Student: The binder covers a patch of strands on a bacterial cupin 2 conserved barrel domain-containing protein, along with nearby loops and the edge of a helix.

The target is: MAKMKYSKYFLHELPEEQRKKGFGRMPSMVAYTDNDIIEGSKYFSVMLMGEEATKGPGHGPHIHQDPELLVALGTDPSNPRDLGADMEMCMGPEMESHIITESTMIWVPAKFVHAPFRILKVRRPFLFIQCQYAPKLTETALKKLVSEELRDKMIFINADGKQKE

The starting nanobody is: QVQLVESGGGLVQAGGSLRLSCAASGFTFSILVTYWYRQAPGKEREWVAAITSNGGSTRYADSVKGRFTISRDNAKNTVYLQMNSLKPEDTAVYYCNVVARFEGFDTKEYWGQGTQVTVSA

The two are predicted to dock like this:
Amino acid sequence: MAKMKYSKYFLHELPEEQRKKGFGRMPSMVAYTDNDIIEGSKYFSVMLMGEEATKGPGHGPHIHQDPELLVALGTDPSNPRDLGADMEMCMGPEMESHIITESTMIWVPAKFVHAPFRILKVRRPFLFIQCQYAPKLTETALKKLVSEELRDKMIFINADGKQKE
Amino acid sequence: QVQLVESGGGLVQAGGSLRLSCAASGFTFSILVTYWYRQAPGKEREWVAAITSNGGSTRYADSVKGRFTISRDNAKNTVYLQMNSLKPEDTAVYYCNVVARFEGFDTKEYWGQGTQVTVSA
């Protein structure tokens, strides 16, 4: 064989689509995979969140079909437990507000309402990691949980988990 | 009308203490995080301390760690900055800064007018 036997398990570069796209707030995508990129993998993304992330609208309330693990991870080598930022994650349809200031893992059960998600202050860029226990991203926006006046002020995403052509 | 009013500044000798207060009024929305910033003459404004409203989590700049303590009195809707072992380098105008929920899930930032702290050698 001309290539190494196990090279198929390594993704050394961002997929072409993710190299061309940023999120609307211009975070740096650091790593990305799903089942279309590495067969058998789950949806997994890593973003570097800088001060520019405080300027955009928040991510509106939504659900996923499968469970999700979210990680906010500090980047200070001398104190990685310090997030270097303040972020808000709202949980449930009642929008229970949780302010996160340390490296934190967040479990989101299947079909559990969460967000708004908003970056409040950034003193040092941090990593935000999203892993859905699904082969492709699913997301169902719940616009009706916010007033009509506020819907234009939030980001809402719908993704059905099908391969995108 | 939303107001943040700082108080407790003044003149103190090095090694002394001061307690700053930030009283918040007129908020019809939830306060998420309250910060103290300071600005010395000819310098950029710098972050000093922060306290979250929903968990009481506190954060400090390295230059004040161990000397300053931020706290909150929920009954008075007031945040305090206890400043101990003051140094001439702590001389600055101290500002209260609040990030609060505004109109549903949007957020907005509010600033007080500041209180002068002067630490004499």

What does that surface offer?

Tutor: Hydrophobic Ile99 and Leu120 lie among charged target residues: Asp86, Glu88, Arg118 and Lys121. Numbering is sequential along each chain, without an antibody scheme. All structures and effects on binding here are computed, not measured in a laboratory.

Student: The first candidate carries the binder replacements Y35V and N54K. What happens?

Tutor: That is a predicted gain, so it becomes the parent sequence. In CDR1, Val35 still touches the target's Lys121 but loses tyrosine's hydrogen bond to Asp86. In CDR2, Lys54 gives up asparagine's contacts with the target's Ser97 and Ile99. The binder's Val33 newly meets Asp86 and Leu120, which may compensate, though the contacts don't clearly explain the gain.

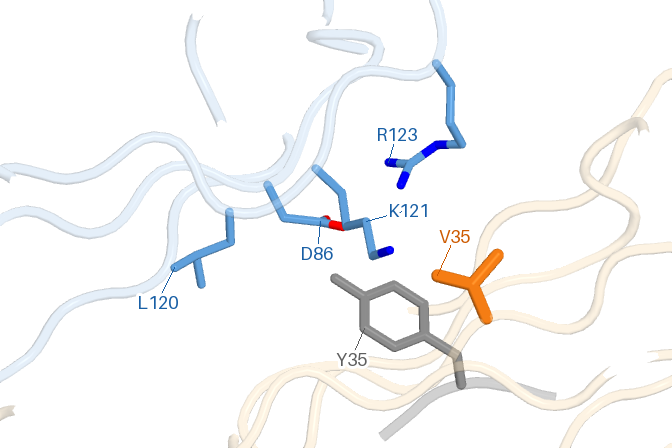
Y35V near the target's Asp86 and Lys121, with the old side chain gray, the new one orange and target residues blue. Throughout, dashed lines are the polar contacts of just the one model drawn; the discussion ignores those that don't recur across predictions.

Student: What about V35Y, G55D and T107I?

Tutor: The modelled interaction gets stronger, and all three carry forward. Tyr35 regains its hydrogen bond to Asp86. In CDR3, Ile107 keeps threonine's contact with the target's Arg118 and adds Leu120, plausibly a better match for its nonpolar side chain. Asp55 makes no lasting contact. Elsewhere, the binder's Lys54 bonds to the Ser97 backbone and its Arg59 pairs with Asp86, so no single replacement earns the credit.

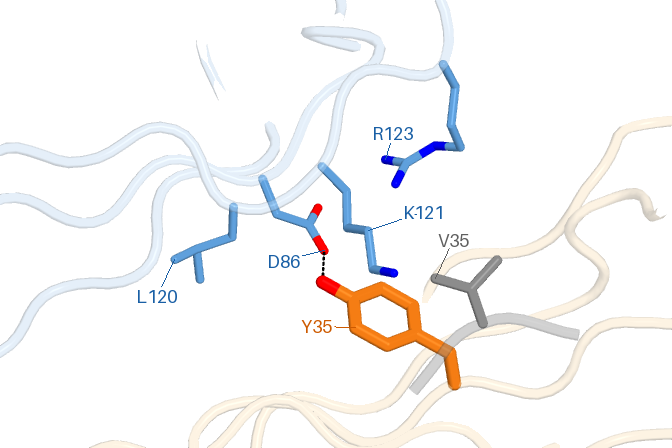
V35Y beside the target's Asp86, Leu120 and Lys121.

Student: And A100S with F105M, both in CDR3?

Tutor: This candidate is predicted to bind better and becomes the parent sequence. Position 100 stays clear of the target. Met105 retains phenylalanine's contacts with the target's Met95 and Pro116 and its backbone hydrogen bond to Arg118, but drops Val146, Leu150 and Met154. Flexible methionine may fit more comfortably, although lost contacts alone cannot explain a gain.

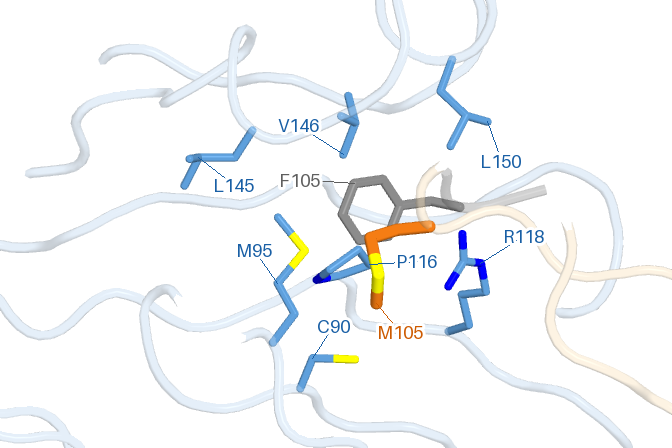
F105M among the target's Met95, Pro116, Arg118 and Val146.

Student: How do K54N, R101P and D106E fare?

Tutor: They give a large predicted loss, and the candidate cannot be placed reliably. In the parent sequence, Arg101 forms a salt bridge with the target's Glu88, and Asp106 rests against Leu150. Proline cannot form that bridge and restricts the backbone, making it a suspect, though its effect isn't isolated.

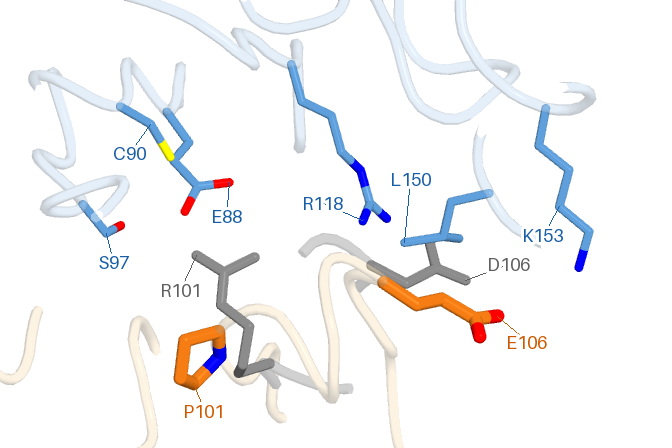
R101P and D106E near the target's Glu88, Arg118 and Leu150.

Student: Suppose we take V33T and D106P.

Tutor: That pair is expected to hurt badly. Val33 sits against the target's Ile99, whereas the more polar Thr33 only grazes it, and Pro106 loses Leu150. Weaker hydrophobic contact or a stiffened CDR3 could be responsible.

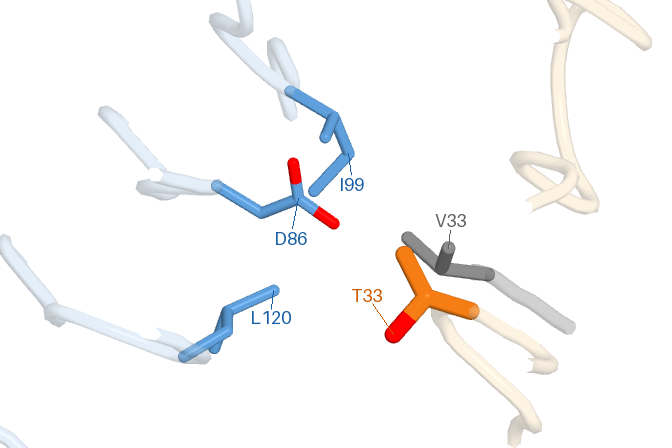
V33T beside the target's Asp86, Ile99 and Leu120.

Student: What do R59V and I107D do?

Tutor: The modelled interaction gets much weaker, with no dependable arrangement of the complex. Valine cannot reproduce Arg59's salt bridge to the target's Asp86. Aspartate might seem a partner for Arg118, but it removes the nonpolar surface that Ile107 lays against that residue.

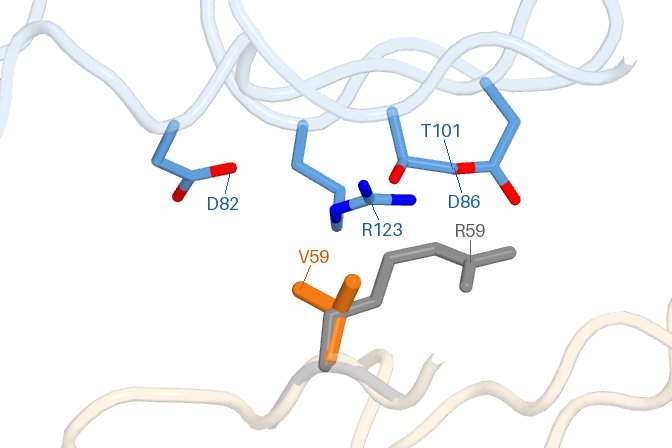
R59V, laid onto the parent sequence's pose, near the target's Asp82, Asp86 and Thr101.

Student: And R59S with I107Q, at the same positions?

Tutor: This candidate is predicted to bind far worse. Ser59 loses the target's Asp86 and Thr101 and only brushes Arg123. Gln107 keeps the Arg118 contact and adds a hydrogen bond to Glu88, while the binder's Val99 loses Leu120. The new bond apparently cannot offset those losses.

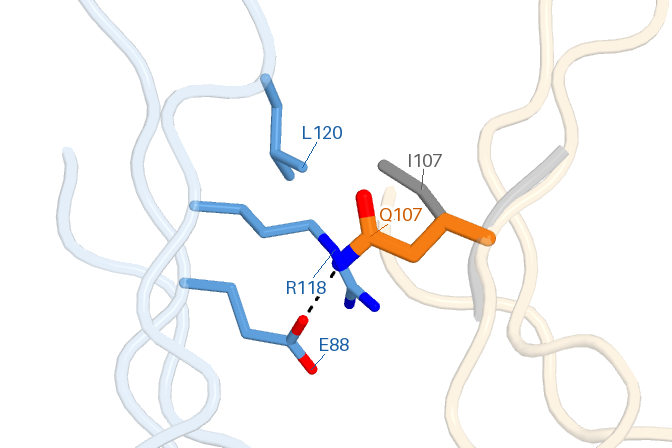
I107Q near the target's Glu88, Arg118 and Leu120.

Student: What comes of Y35I and D106T?

Tutor: A large predicted loss, with the binder's placement left uncertain. Isoleucine lacks the hydroxyl that Tyr35 offers Asp86, and threonine removes the charge at 106, beside Leu150. Since Val35 appears in an earlier gain, the missing hydroxyl may not be the whole explanation.

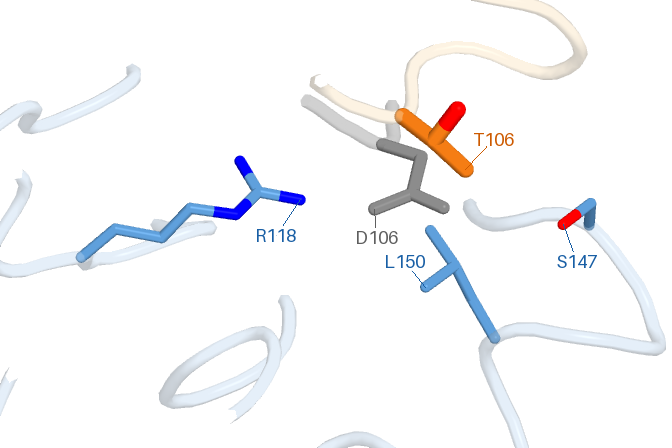
D106T, laid onto the parent sequence's pose, near the target's Arg118, Ser147 and Leu150.

Student: How about Y35V, G104I and I107F?

Tutor: Together they are expected to hurt severely, and no trustworthy pose emerges. Valine again forfeits the bond to Asp86. Gly104 only skims the target's Ser147, but isoleucine could restrict the loop there, while phenylalanine could crowd Ile107's place against Arg118. These remain guesses.

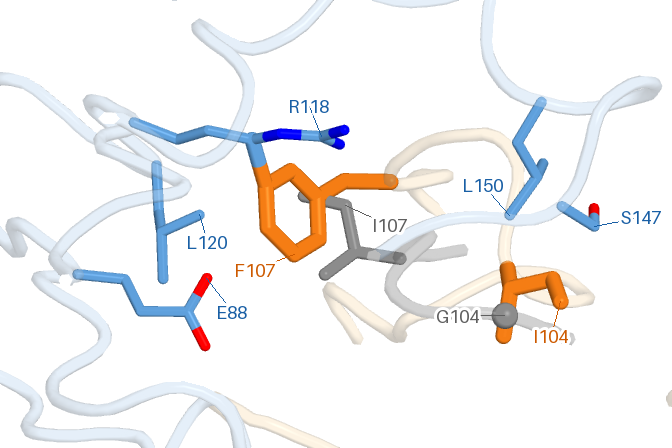
I107F and G104I near the target's Arg118, Leu120 and Ser147.

Student: What happens with D106R and E109Y?

Tutor: The modelled interaction becomes far weaker. Arg106 still touches Leu150 but brings positive charge close to the target's Lys153. Tyr109 bonds to the Leu120 backbone and leans on Lys121, at the cost of Glu109's salt bridge with that lysine. Both probably worsen the charge match.

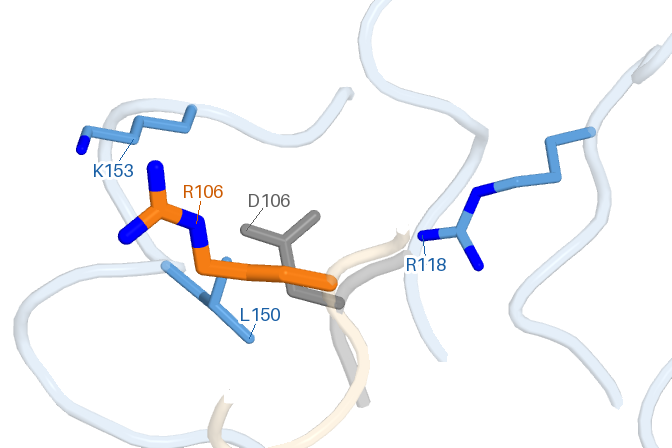
D106R near the target's Arg118, Leu150 and Lys153.

Student: And Y35P with T52H?

Tutor: The pair is predicted to bind much worse, without a credible pose. Proline removes Tyr35's bond to Asp86 and may distort the nanobody's strand. Histidine may be too bulky where Thr52 nestles against the target's Ile99.

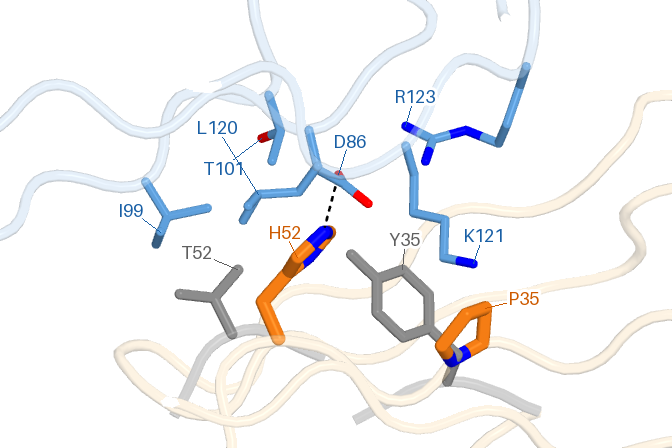
T52H and Y35P near the target's Asp86, Ile99 and Lys121.

Student: What of S57T and V99Y?

Tutor: They bring a large predicted loss. Position 57 only grazes the target's Thr101 either way. Tyr99 keeps valine's contact with Leu120, bonds to its backbone and reaches Lys121. However, the binder's Val33 loses Ile99, Lys54 loses Ser97, and Arg59 switches from Asp86 to Asp82. The larger ring may be shifting the whole binder.

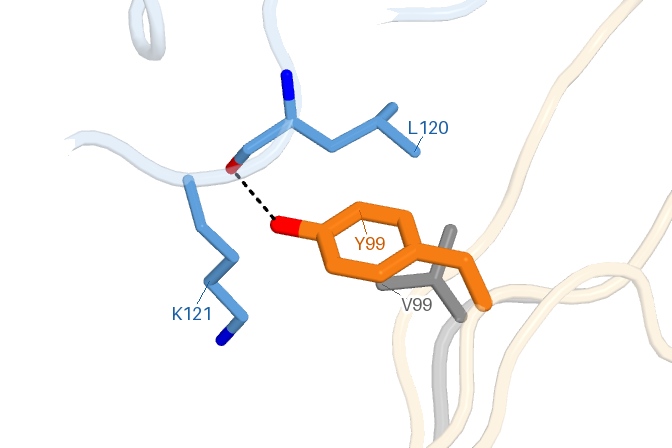
V99Y against the target's Leu120 and Lys121.

Student: How does N97D with G104Y compare?

Tutor: It is expected to hurt, though less than the other losses. The binder's Asp97 turns asparagine's hydrogen bond to Lys121 into a salt bridge, and Tyr104 presses on Ser147, which glycine hardly reaches. Yet Val99 loses Leu120, suggesting that the new contacts disturb the existing fit.

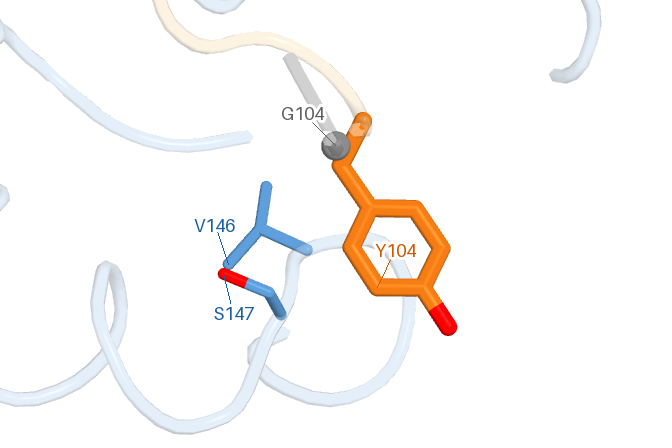
G104Y beside the target's Val146 and Ser147.

Student: What about L32P, R101Y and D106Y?

Tutor: The modelled interaction gets much weaker, and the docking is unreliable. Leu32 has only glancing target contacts, but proline could reshape CDR1. Tyr101 cannot keep arginine's salt bridge to Glu88, and Tyr106 replaces a small acid with a bulky ring beside Leu150. Any of these could contribute.

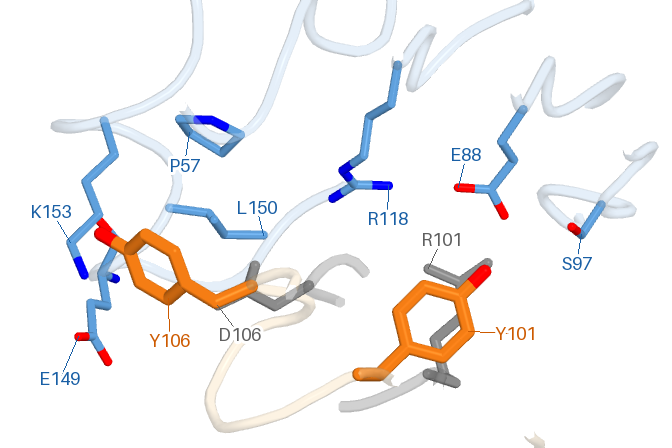
R101Y and D106Y, laid onto the parent sequence's pose, near the target's Glu88, Arg118 and Leu150.

Student: And D106I with I107A?

Tutor: That candidate is predicted to bind far worse. Ile106 keeps Leu150 and adds Lys153, and the smaller Ala107 still touches Arg118. But the binder's Met105 loses its backbone hydrogen bond to Arg118, so the loop probably sits differently.

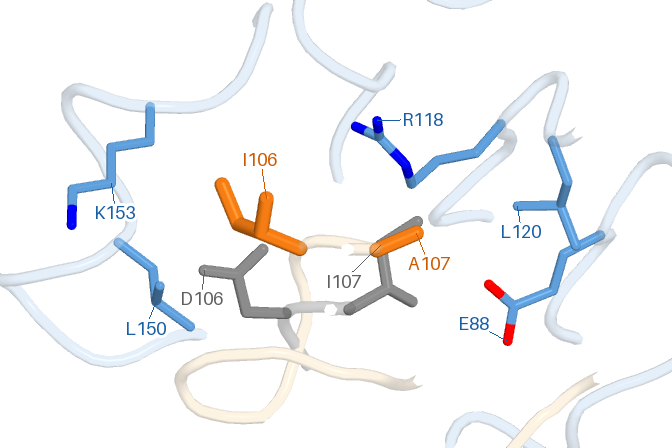
D106I and I107A near the target's Arg118, Leu150 and Lys153.

Student: Which design comes out best overall?

Tutor: The third candidate, which is predicted to bind far better than the start and has a confidently modelled interface. It carries N54K, G55D, A100S, F105M and T107I, with Tyr35 restored.

Its sequence is: QVQLVESGGGLVQAGGSLRLSCAASGFTFSILVTYWYRQAPGKEREWVAAITSKDGSTRYADSVKGRFTISRDNAKNTVYLQMNSLKPEDTAVYYCNVVSRFEGMDIKEYWGQGTQVTVSA

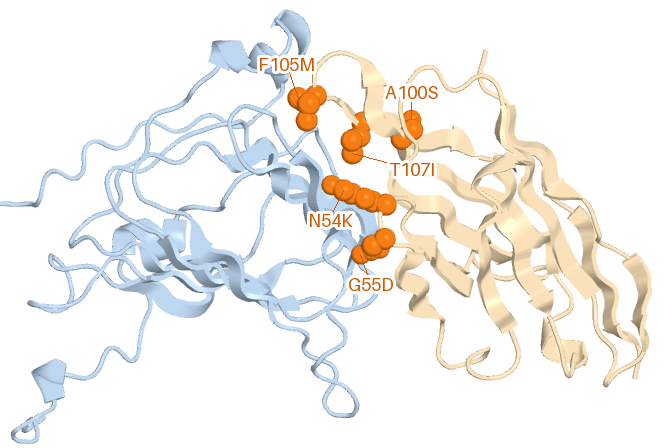
The final complex, with the target pale blue, the binder pale orange and side chains that differ from the start as orange spheres.

Student: So what does this target want from a binder?

Tutor: The predictions favor matched charges around compact nonpolar contacts, although replacements always come in groups, so individual preferences are inferred. The target's Asp86 takes the binder's Arg59 and the Tyr35 hydroxyl, while Glu88 takes Arg101. Lys121 suits acidic Glu109 and hydrogen bonds from the binder's Tyr37 and Asn97.

Modest side chains suit the hydrophobic spots: Val33 and Thr52 against the target's Ile99, and Val99 against its Leu120. In CDR3, the predictions favor flexible Met105 by Met95 and Pro116, aliphatic Ile107 along Arg118, and keeping Gly104 and Asp106. Every candidate that replaces Asp106 is a predicted loss, though its contact with Leu150 doesn't explain why.

They disfavor prolines in the binding loops, extra bulk at binder positions 52, 99 and 104, positive charge near Lys153, and giving up the salt bridges of Arg59, Arg101 or Glu109 for other contacts.